Our target is the Fe-S cluster assembly iron-binding protein IscA from Bacillaceae, and our binder is an 83-residue minibinder.

Target sequence: MEITNEAKTVLQTLMAENKVDHVRVAYEGMGCCSPQIGLGLSQPEEKDKVENINDIQVAVDERVVEFVQAVKLDIQDNEEGQQQFVMTGLPENNC

Starting binder sequence: SKQKEFFKKLQKFFEELKKELGPKAKITFQPFVQETENSPRYSFLFSVKFKGKDPKEILREELKGEFSEKEIEKIIKKFELFQ

Backbone model:
């Protein structure tokens, strides 16, 4: 998993505002053929794989570790000029 | 798309709620998009804390009347996941 410098800056701001020291990549259940992935500002769960990625402590749910290995987390502006995270490199859904 | 419109409505809802409650609530809402080869999947990162009592029940009450019960269950499930 990769985090761009732009995404790091936004994450650090959100983490400071919420007084947390981890970002969690969560399993949100199964979609059609693949796990649903969430992002949150919470402490690691017991079985999470914890990594430091671009100076961000990231806790990844064991059920999605292999699914997110090639993921890149970035920032882009939407059509209204508002910042949003962009997650690329997810495996293709074949359903 | 209907998914995109739901998340835009939810974003606007939390922006208005943050203004209404001021220091009584701490609300973070950050949209994110999961890009795929076919179509994007829309989601969000949020953290919600209400001053005082049961934050889950406060959140549920605020969502009533604006969102369907199915939509509310999704939002509450995500709230519970990141506690």
């Amino acid at each position: 998993m990769e985090i761009t410098n732009e995404a790091k800056t936004v994450l650090q701001t959100l983490m400071a505002e919420n007084k947390v020291d981890h970002v969690r990549v969560a399993y949100e259940g199964m979609g059609c053929c693949s796990p649903q992935i969430g992002l949150g500002l919470s402490q690691p769960e017991e079985k999470d794989k914890v990594e430091n990625i671009n100076d961000i402590q990231v806790a990844v749910d064991e059920r999605v570790v292999e699914f997110v290995q090639a993921v890149k987390l970035d920032i882009q502006d939407n059509e209204e000029g508002q910042q949003q995270f962009v997650m690329t490199g997810l495996p293709e859904n074949n359903c | 798309s209907k998914q995109k419109e739901f998340f835009k409505k939810l974003q606007k809802f939390f922006e208005e709620l943050k203004k209404e409650l001021g220091p009584k609530a701490k609300i973070t809402f950050q949209p994110f998009v999961q890009e795929t080869e076919n179509s994007p999947r829309y989601s969000f990162l949020f953290s919600v804390k209400f001053k005082g009592k049961d934050p889950k029940e406060i959140l549920r009450e605020e969502l009533k009347g604006e969102f369907s019960e199915k939509e509310i269950e999704k939002i509450i499930k995500k709230f519970e996941l990141f506690q």

Every structure here, and every effect on binding I mention, is computed by a prediction model, not measured in a laboratory.

The first candidate is E35Q + R41K, one swap in a loop and one on the binder's second strand. In silico, it ties with the starting design, which stays the running best. Q35 keeps its contacts with target V86 and T88 and its backbone pairing with M87. R41 had a salt bridge to target E28 and hydrogen bonds to Q36 and the I37 backbone; K41 keeps only the Q36 bond. The model seems to tolerate that loss, though the contacts don't say why.

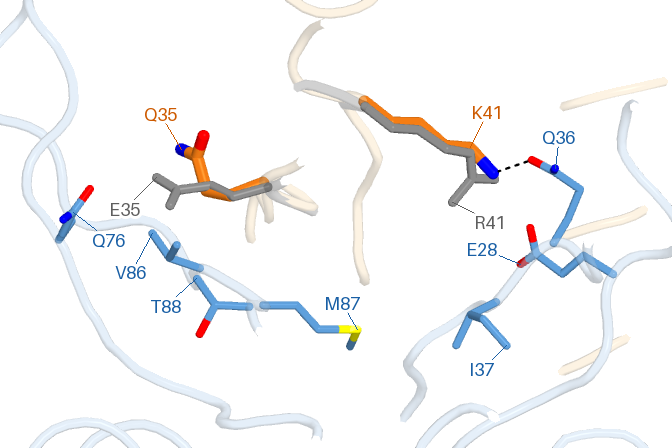
Close-up of E35Q + R41K with target residues E28, Q36, I37, Q76, V86, M87 and T88 in blue, the old side chains in gray and the new ones in orange. Each close-up shows one of several predicted models, with close polar atoms joined by dashes; the text follows the consensus of the predictions, so the two can differ.

Next comes F32K + L81W: a first-strand phenylalanine becomes lysine, and a leucine on the third helix becomes tryptophan. This candidate underperforms the running best in silico by a wide margin, so it is dropped. F32 rested against target G38, L39 and F85. K32 reaches the I37 backbone and still touches L39, F85 and M87, but a charge probably sits poorly among such greasy neighbors. W81 keeps E28 and loses A26. The two swaps can't be separated.

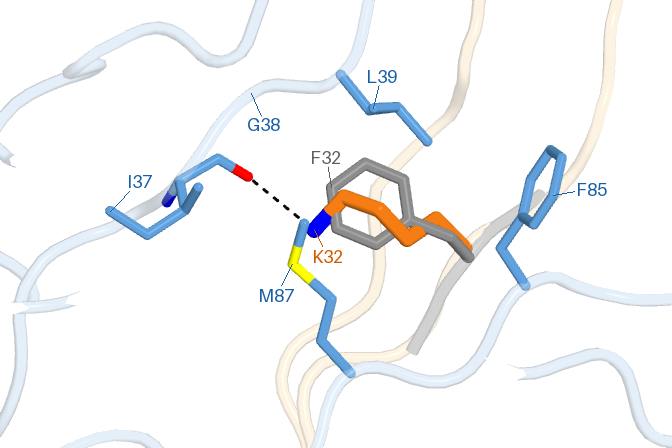
Close-up of F32K with target residues I37, G38, L39, F85 and M87.

Now E35D + K49E, the loop position again plus a second-strand lysine at the edge of the site. Neither better nor worse in silico, it leaves the starting design in place. D35 holds the backbone pairing with target M87 and the contact with T88, but gives up V86, plausibly because its side chain is shorter. K49 only grazed target N18, and E49 touches nothing consistently, so there was little to lose there.

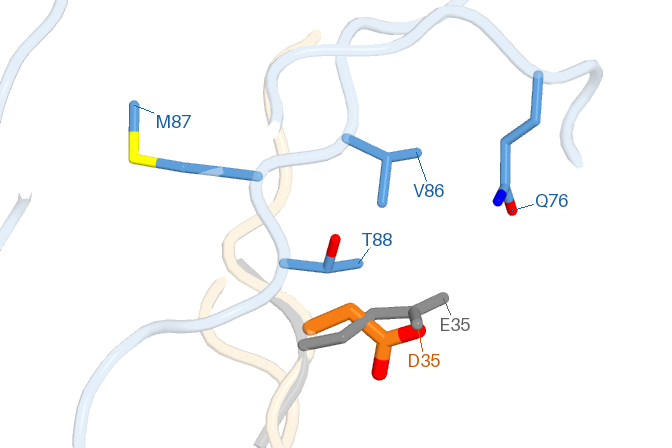
Close-up of E35D with target residues Q76, V86, M87 and T88.

The next candidate is Q30F + T36R, on the first strand and in the loop after it. It outperforms the starting design in silico and becomes the running best. Q30 touched target L14 and F85 and bonded to the Q83 backbone. F30 gives up that bond and spreads over V10, L14, I75, Q83, Q84 and F85. R36 adds a hydrogen bond to S34, where T36 had no lasting contact. A large aromatic plausibly suits this mostly nonpolar patch, but the swaps arrive together, so neither earns sole credit.

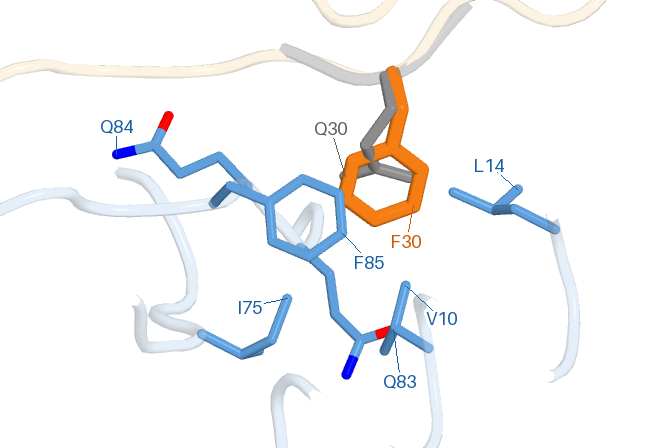
Close-up of Q30F with target residues V10, L14, I75, Q83, Q84 and F85.

On that background we try K26E + E35D + L45I, touching both strands and the loop. In silico it draws level with the running best and isn't carried forward. K26 bonded to the target's E17 backbone and lay against E17 and N18; E26 loses all of that, as might be expected of an acid beside an acid. D35 keeps only its M87 backbone pairing. I45 stays on L39 and L41, trading L14 for F85. Overall, the model registers no clear cost.

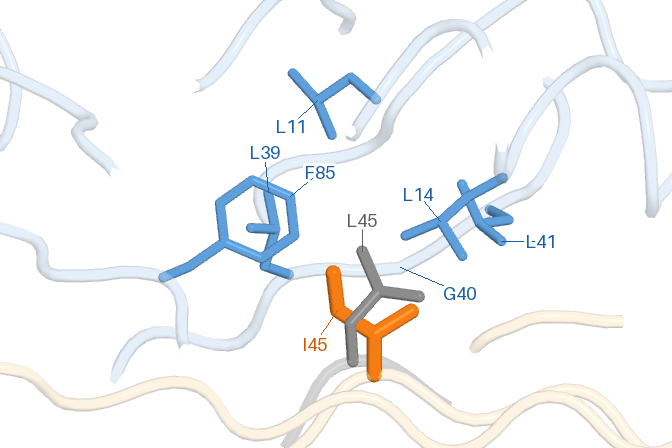
Close-up of L45I with target residues L11, L14, L39, G40, L41 and F85.

Then F30I + P31S + L81I, two neighbors on the first strand and one helix residue. The running best stays, because this candidate underperforms it in silico. I30 keeps target Q83, Q84 and F85 but loses V10, L14 and I75. S31 gains a hydrogen bond to Q84 and retains the backbone pairing with F85. I81 merely grazes A26 and E28, which L81 covered properly. Lost nonpolar contact is a reasonable suspect, though we can't assign it to one position.

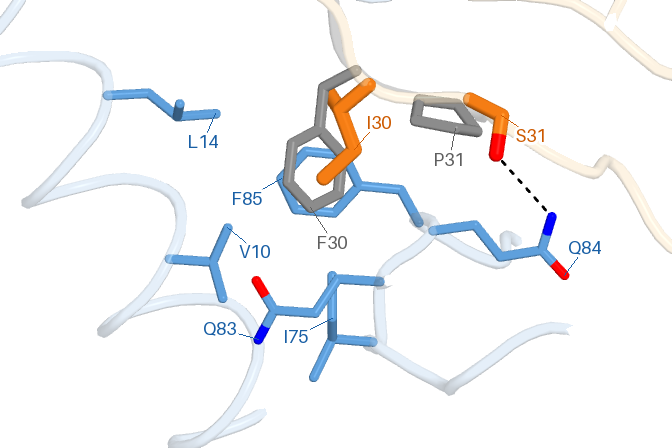
Close-up of F30I + P31S with target residues V10, L14, I75, Q83, Q84 and F85.

What about K26I + F30V, both on the first strand? In silico, it performs on a par with the running best, which remains unchanged. I26 loses the bond to the target's E17 backbone and only brushes E17 and N18. V30 is much smaller than F30 and keeps just F85 from the old set. Elsewhere, binder T28 picks up L14, and K49 bonds to the N18 backbone. Those gains may compensate, but the contacts don't settle it.

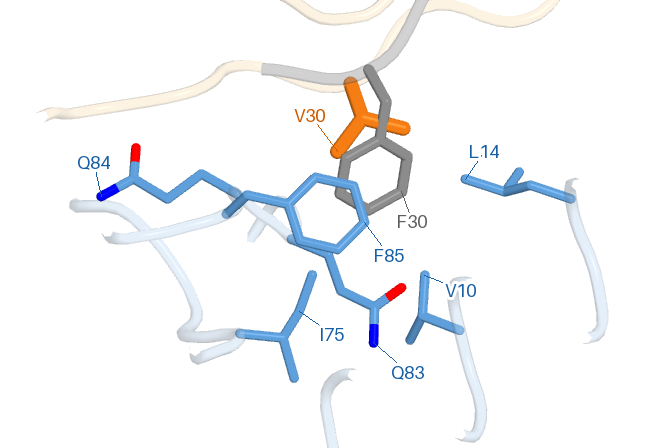
Close-up of F30V with target residues V10, L14, I75, Q83, Q84 and F85.

F30Y + E37Q keeps the ring at position 30 and removes a charge from the loop. The result is another tie in silico, so the running best holds. Y30 loses only target I75 from F30's contacts, consistent with the two side chains being alike in size and aromaticity. E37 sat close to target E92, like charge near like charge, with its own backbone bonded to that residue. Q37 relieves the repulsion but loses the backbone bond, and the net effect is flat.

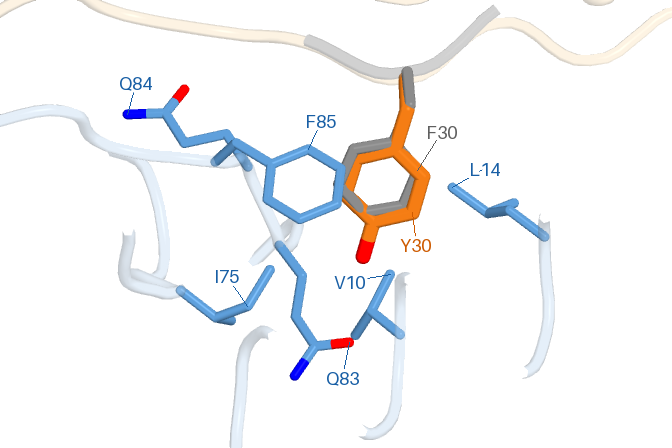
Close-up of F30Y with target residues V10, L14, I75, Q83, Q84 and F85.

The next candidate is F30L + L45Q, on facing stretches of the first and second strands. It underperforms in silico, and the running best stays put. L30 shifts toward target L39, G40 and L41, keeping F85 but leaving V10, L14, I75, Q83 and Q84. Q45 gains a bond to the L41 backbone and touches G40, while the old contacts with L14 and L39 disappear. A polar side chain probably fits this greasy stretch less well, but L30 may share the blame.

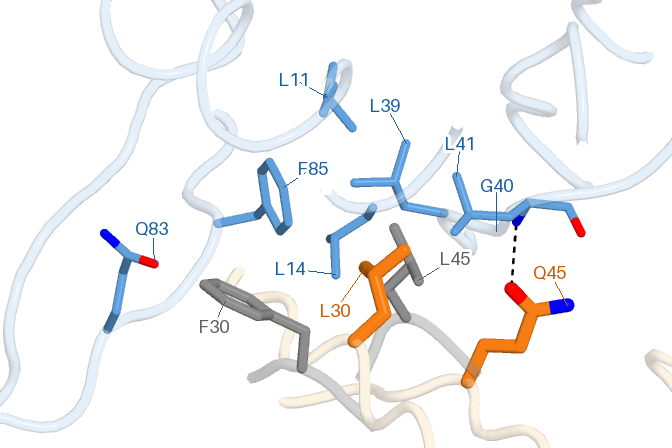
Close-up of F30L + L45Q with target residues L11, L14, L39, G40, L41, Q83 and F85.

Now F32V + E35K + S43N, covering the first strand, the loop and the second strand. In silico, this candidate outperforms the running best and takes its place. V32 is smaller than F32, so it gives up target G38 and L39 but holds F85 and M87. K35 keeps everything E35 had and adds a hydrogen bond to Q76. N43 bonds to E28 and to the I37 backbone, where S43 made no lasting contact. The added polar bonds plausibly help, but the three swaps come as a package.

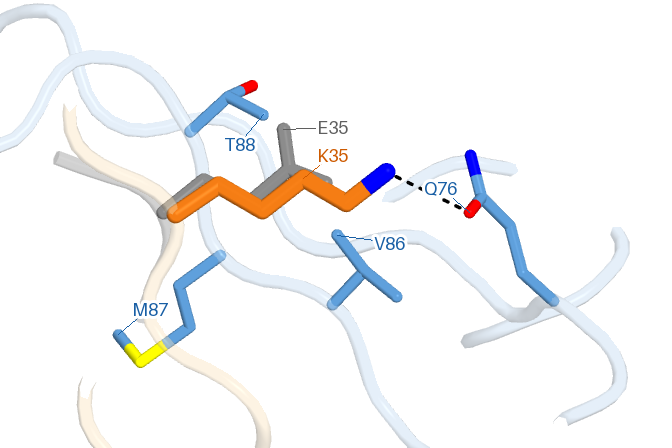
Close-up of E35K with target residues Q76, V86, M87 and T88.

V32A + L81V trims two nonpolar side chains, one on the first strand and one on the third helix. The running best survives, since the trimmed candidate underperforms it in silico. A32 only skims target Q84 and F85, and the contact with M87 is gone. V81 grazes R24, A26 and Y27, where L81 lay firmly on A26 and E28. Both side chains are probably too small to fill their places, though we can't say which matters more.

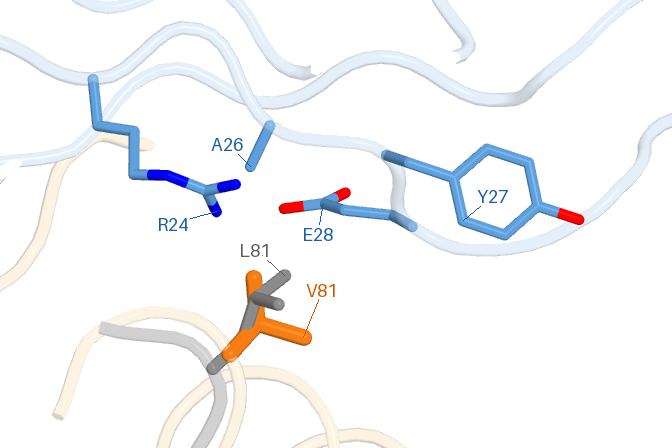
Close-up of L81V with target residues R24, A26, Y27 and E28.

Next, K35D + L45E puts an acid in the loop and another on the second strand. It underperforms by a wide margin in silico, and the running best is kept. D35 retains the M87 backbone pairing but loses target Q76, V86 and T88. E45 keeps only G40 of L45's contacts and lies close to E28, another acid. F30 also shifts, leaving V10, I75 and Q83. A negative charge on a nonpolar surface near an acid is a likely problem, but D35 changes at the same time.

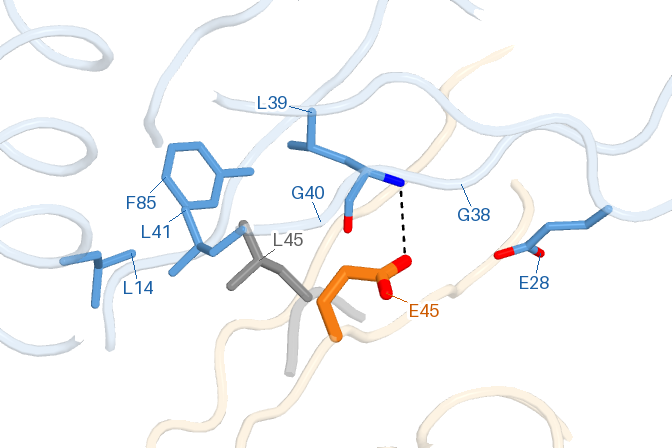
Close-up of L45E with target residues L14, E28, G38, L39, G40, L41 and F85.

F30I + F82S replaces two aromatics, one on the first strand and one on the third helix. In silico, this candidate falls short of the running best, which carries on. I30 still meets target L14, Q84 and F85 but misses V10, I75 and Q83. F82 covered A26, L39, G40 and S42; S82 just brushes L41 and S42. Serine is small and polar, so the lost coverage makes sense, yet I30 may contribute too.

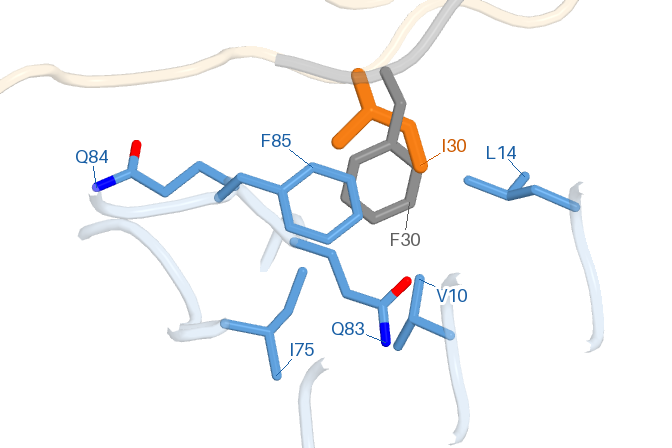
Close-up of F30I with target residues V10, L14, I75, Q83, Q84 and F85.

K26Q + F82Y is gentler, keeping a ring on the helix. It matches the running best in silico without displacing it. Q26 loses its bond to the target's E17 backbone and only grazes E17 and N18. Y82 stays on A26, L39 and G40 and adds hydrogen bonds to E28 and the L39 backbone. Tyrosine keeps the aromatic bulk, which probably explains why the contacts survive, but the extra bonds bring no predicted gain.

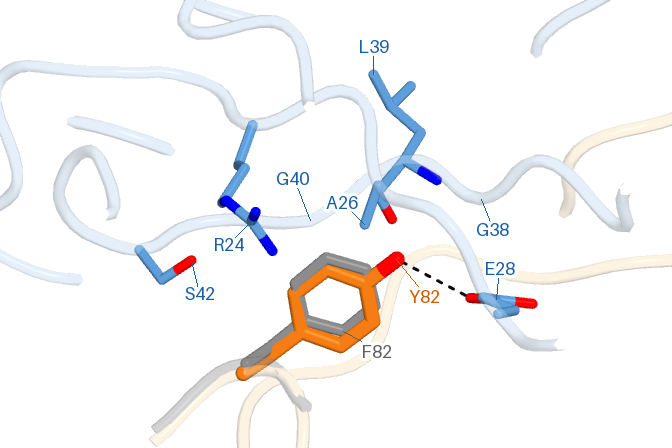
Close-up of F82Y with target residues R24, A26, E28, G38, L39, G40 and S42.

With F30T + R36T, the first strand and the loop both receive threonine. There is no clear change in silico, and the running best stays. T30 keeps only target F85 from F30's broad set. R36 was just grazing L90, P91, E92 and N93, and T36 makes no lasting contact. Given how much contact disappears at position 30, the tie is surprising, and the contacts don't explain it.

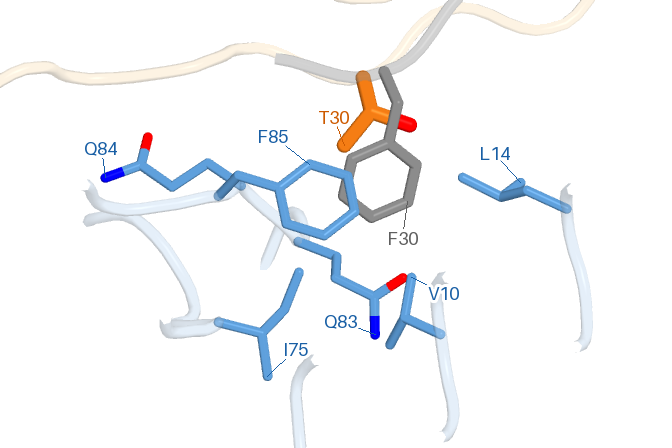
Close-up of F30T with target residues V10, L14, I75, Q83, Q84 and F85.

F7M + L45I changes the first helix and the second strand. This candidate outperforms in silico and becomes the running best. Neither F7 nor M7 has a lasting contact with the target. I45 keeps L39 and L41, gains F85, and gives up L14 and G40. The side chain stays nonpolar and similar in size, but nothing in these contacts clearly accounts for the improvement.

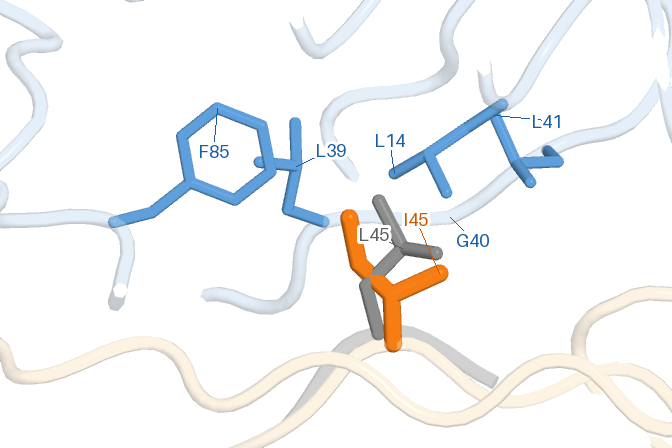
Close-up of L45I with target residues L14, L39, G40, L41 and F85.

Then V33M + R41K, one swap on each strand. In silico, it and the running best come out even, so nothing is carried forward. M33 keeps the backbone pairing with target F85 and M87, and exchanges Q84 for V86. K41 again holds Q36 but loses E28 and the I37 backbone. Position 33 seems to accept a longer nonpolar side chain, at least in this pairing.

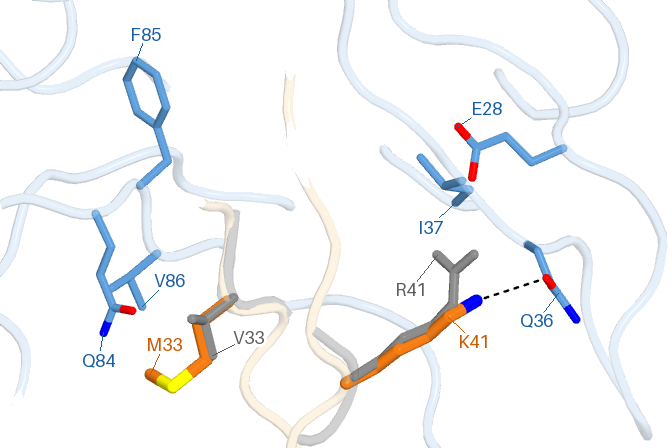
Close-up of V33M + R41K with target residues E28, Q36, I37, Q84, F85 and V86.

So the overall best is the F7M + L45I candidate, which also carries Q30F, T36R, F32V, E35K and S43N. It outperforms the starting design in silico by a wide margin.

Final binder sequence: SKQKEFMKKLQKFFEELKKELGPKAKITFFPVVQKRENSPRYNFIFSVKFKGKDPKEILREELKGEFSEKEIEKIIKKFELFQ

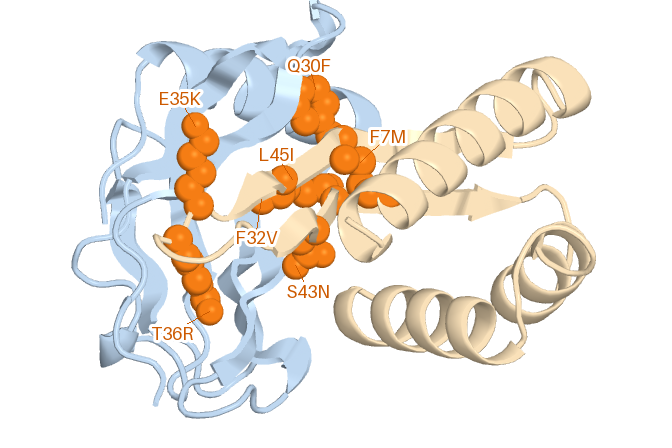
The whole final complex, with the target in pale blue, the binder in pale orange and the side chains that differ from the start as orange spheres.

What does this target want from a binder? The predictions favor a nonpolar core spread over two strands and a helix. At position 45, facing target L39 and L41, use leucine or isoleucine; the candidates with glutamine or glutamate there both lose. At 32, valine serves well beside F85 and M87, while lysine and alanine appear only in losing candidates. On the helix, keep leucine at 81 and an aromatic at 82: tyrosine holds level there, and serine sits in a losing pair.

Position 30 is subtler. Phenylalanine arrives with a gain and makes the broadest contact, but tyrosine, valine and threonine all tie in their pairings, so it isn't strictly required. Around the rim, lysine at 35 and asparagine at 43 add polar bonds within a winning set. Position 26 accepts very different side chains, and lysine at 41 ties twice despite losing contacts.

Above all, avoid putting charge into the nonpolar core or shrinking its side chains without a replacement contact. Most swaps were tested in company, so treat these as predicted preferences, not proven rules.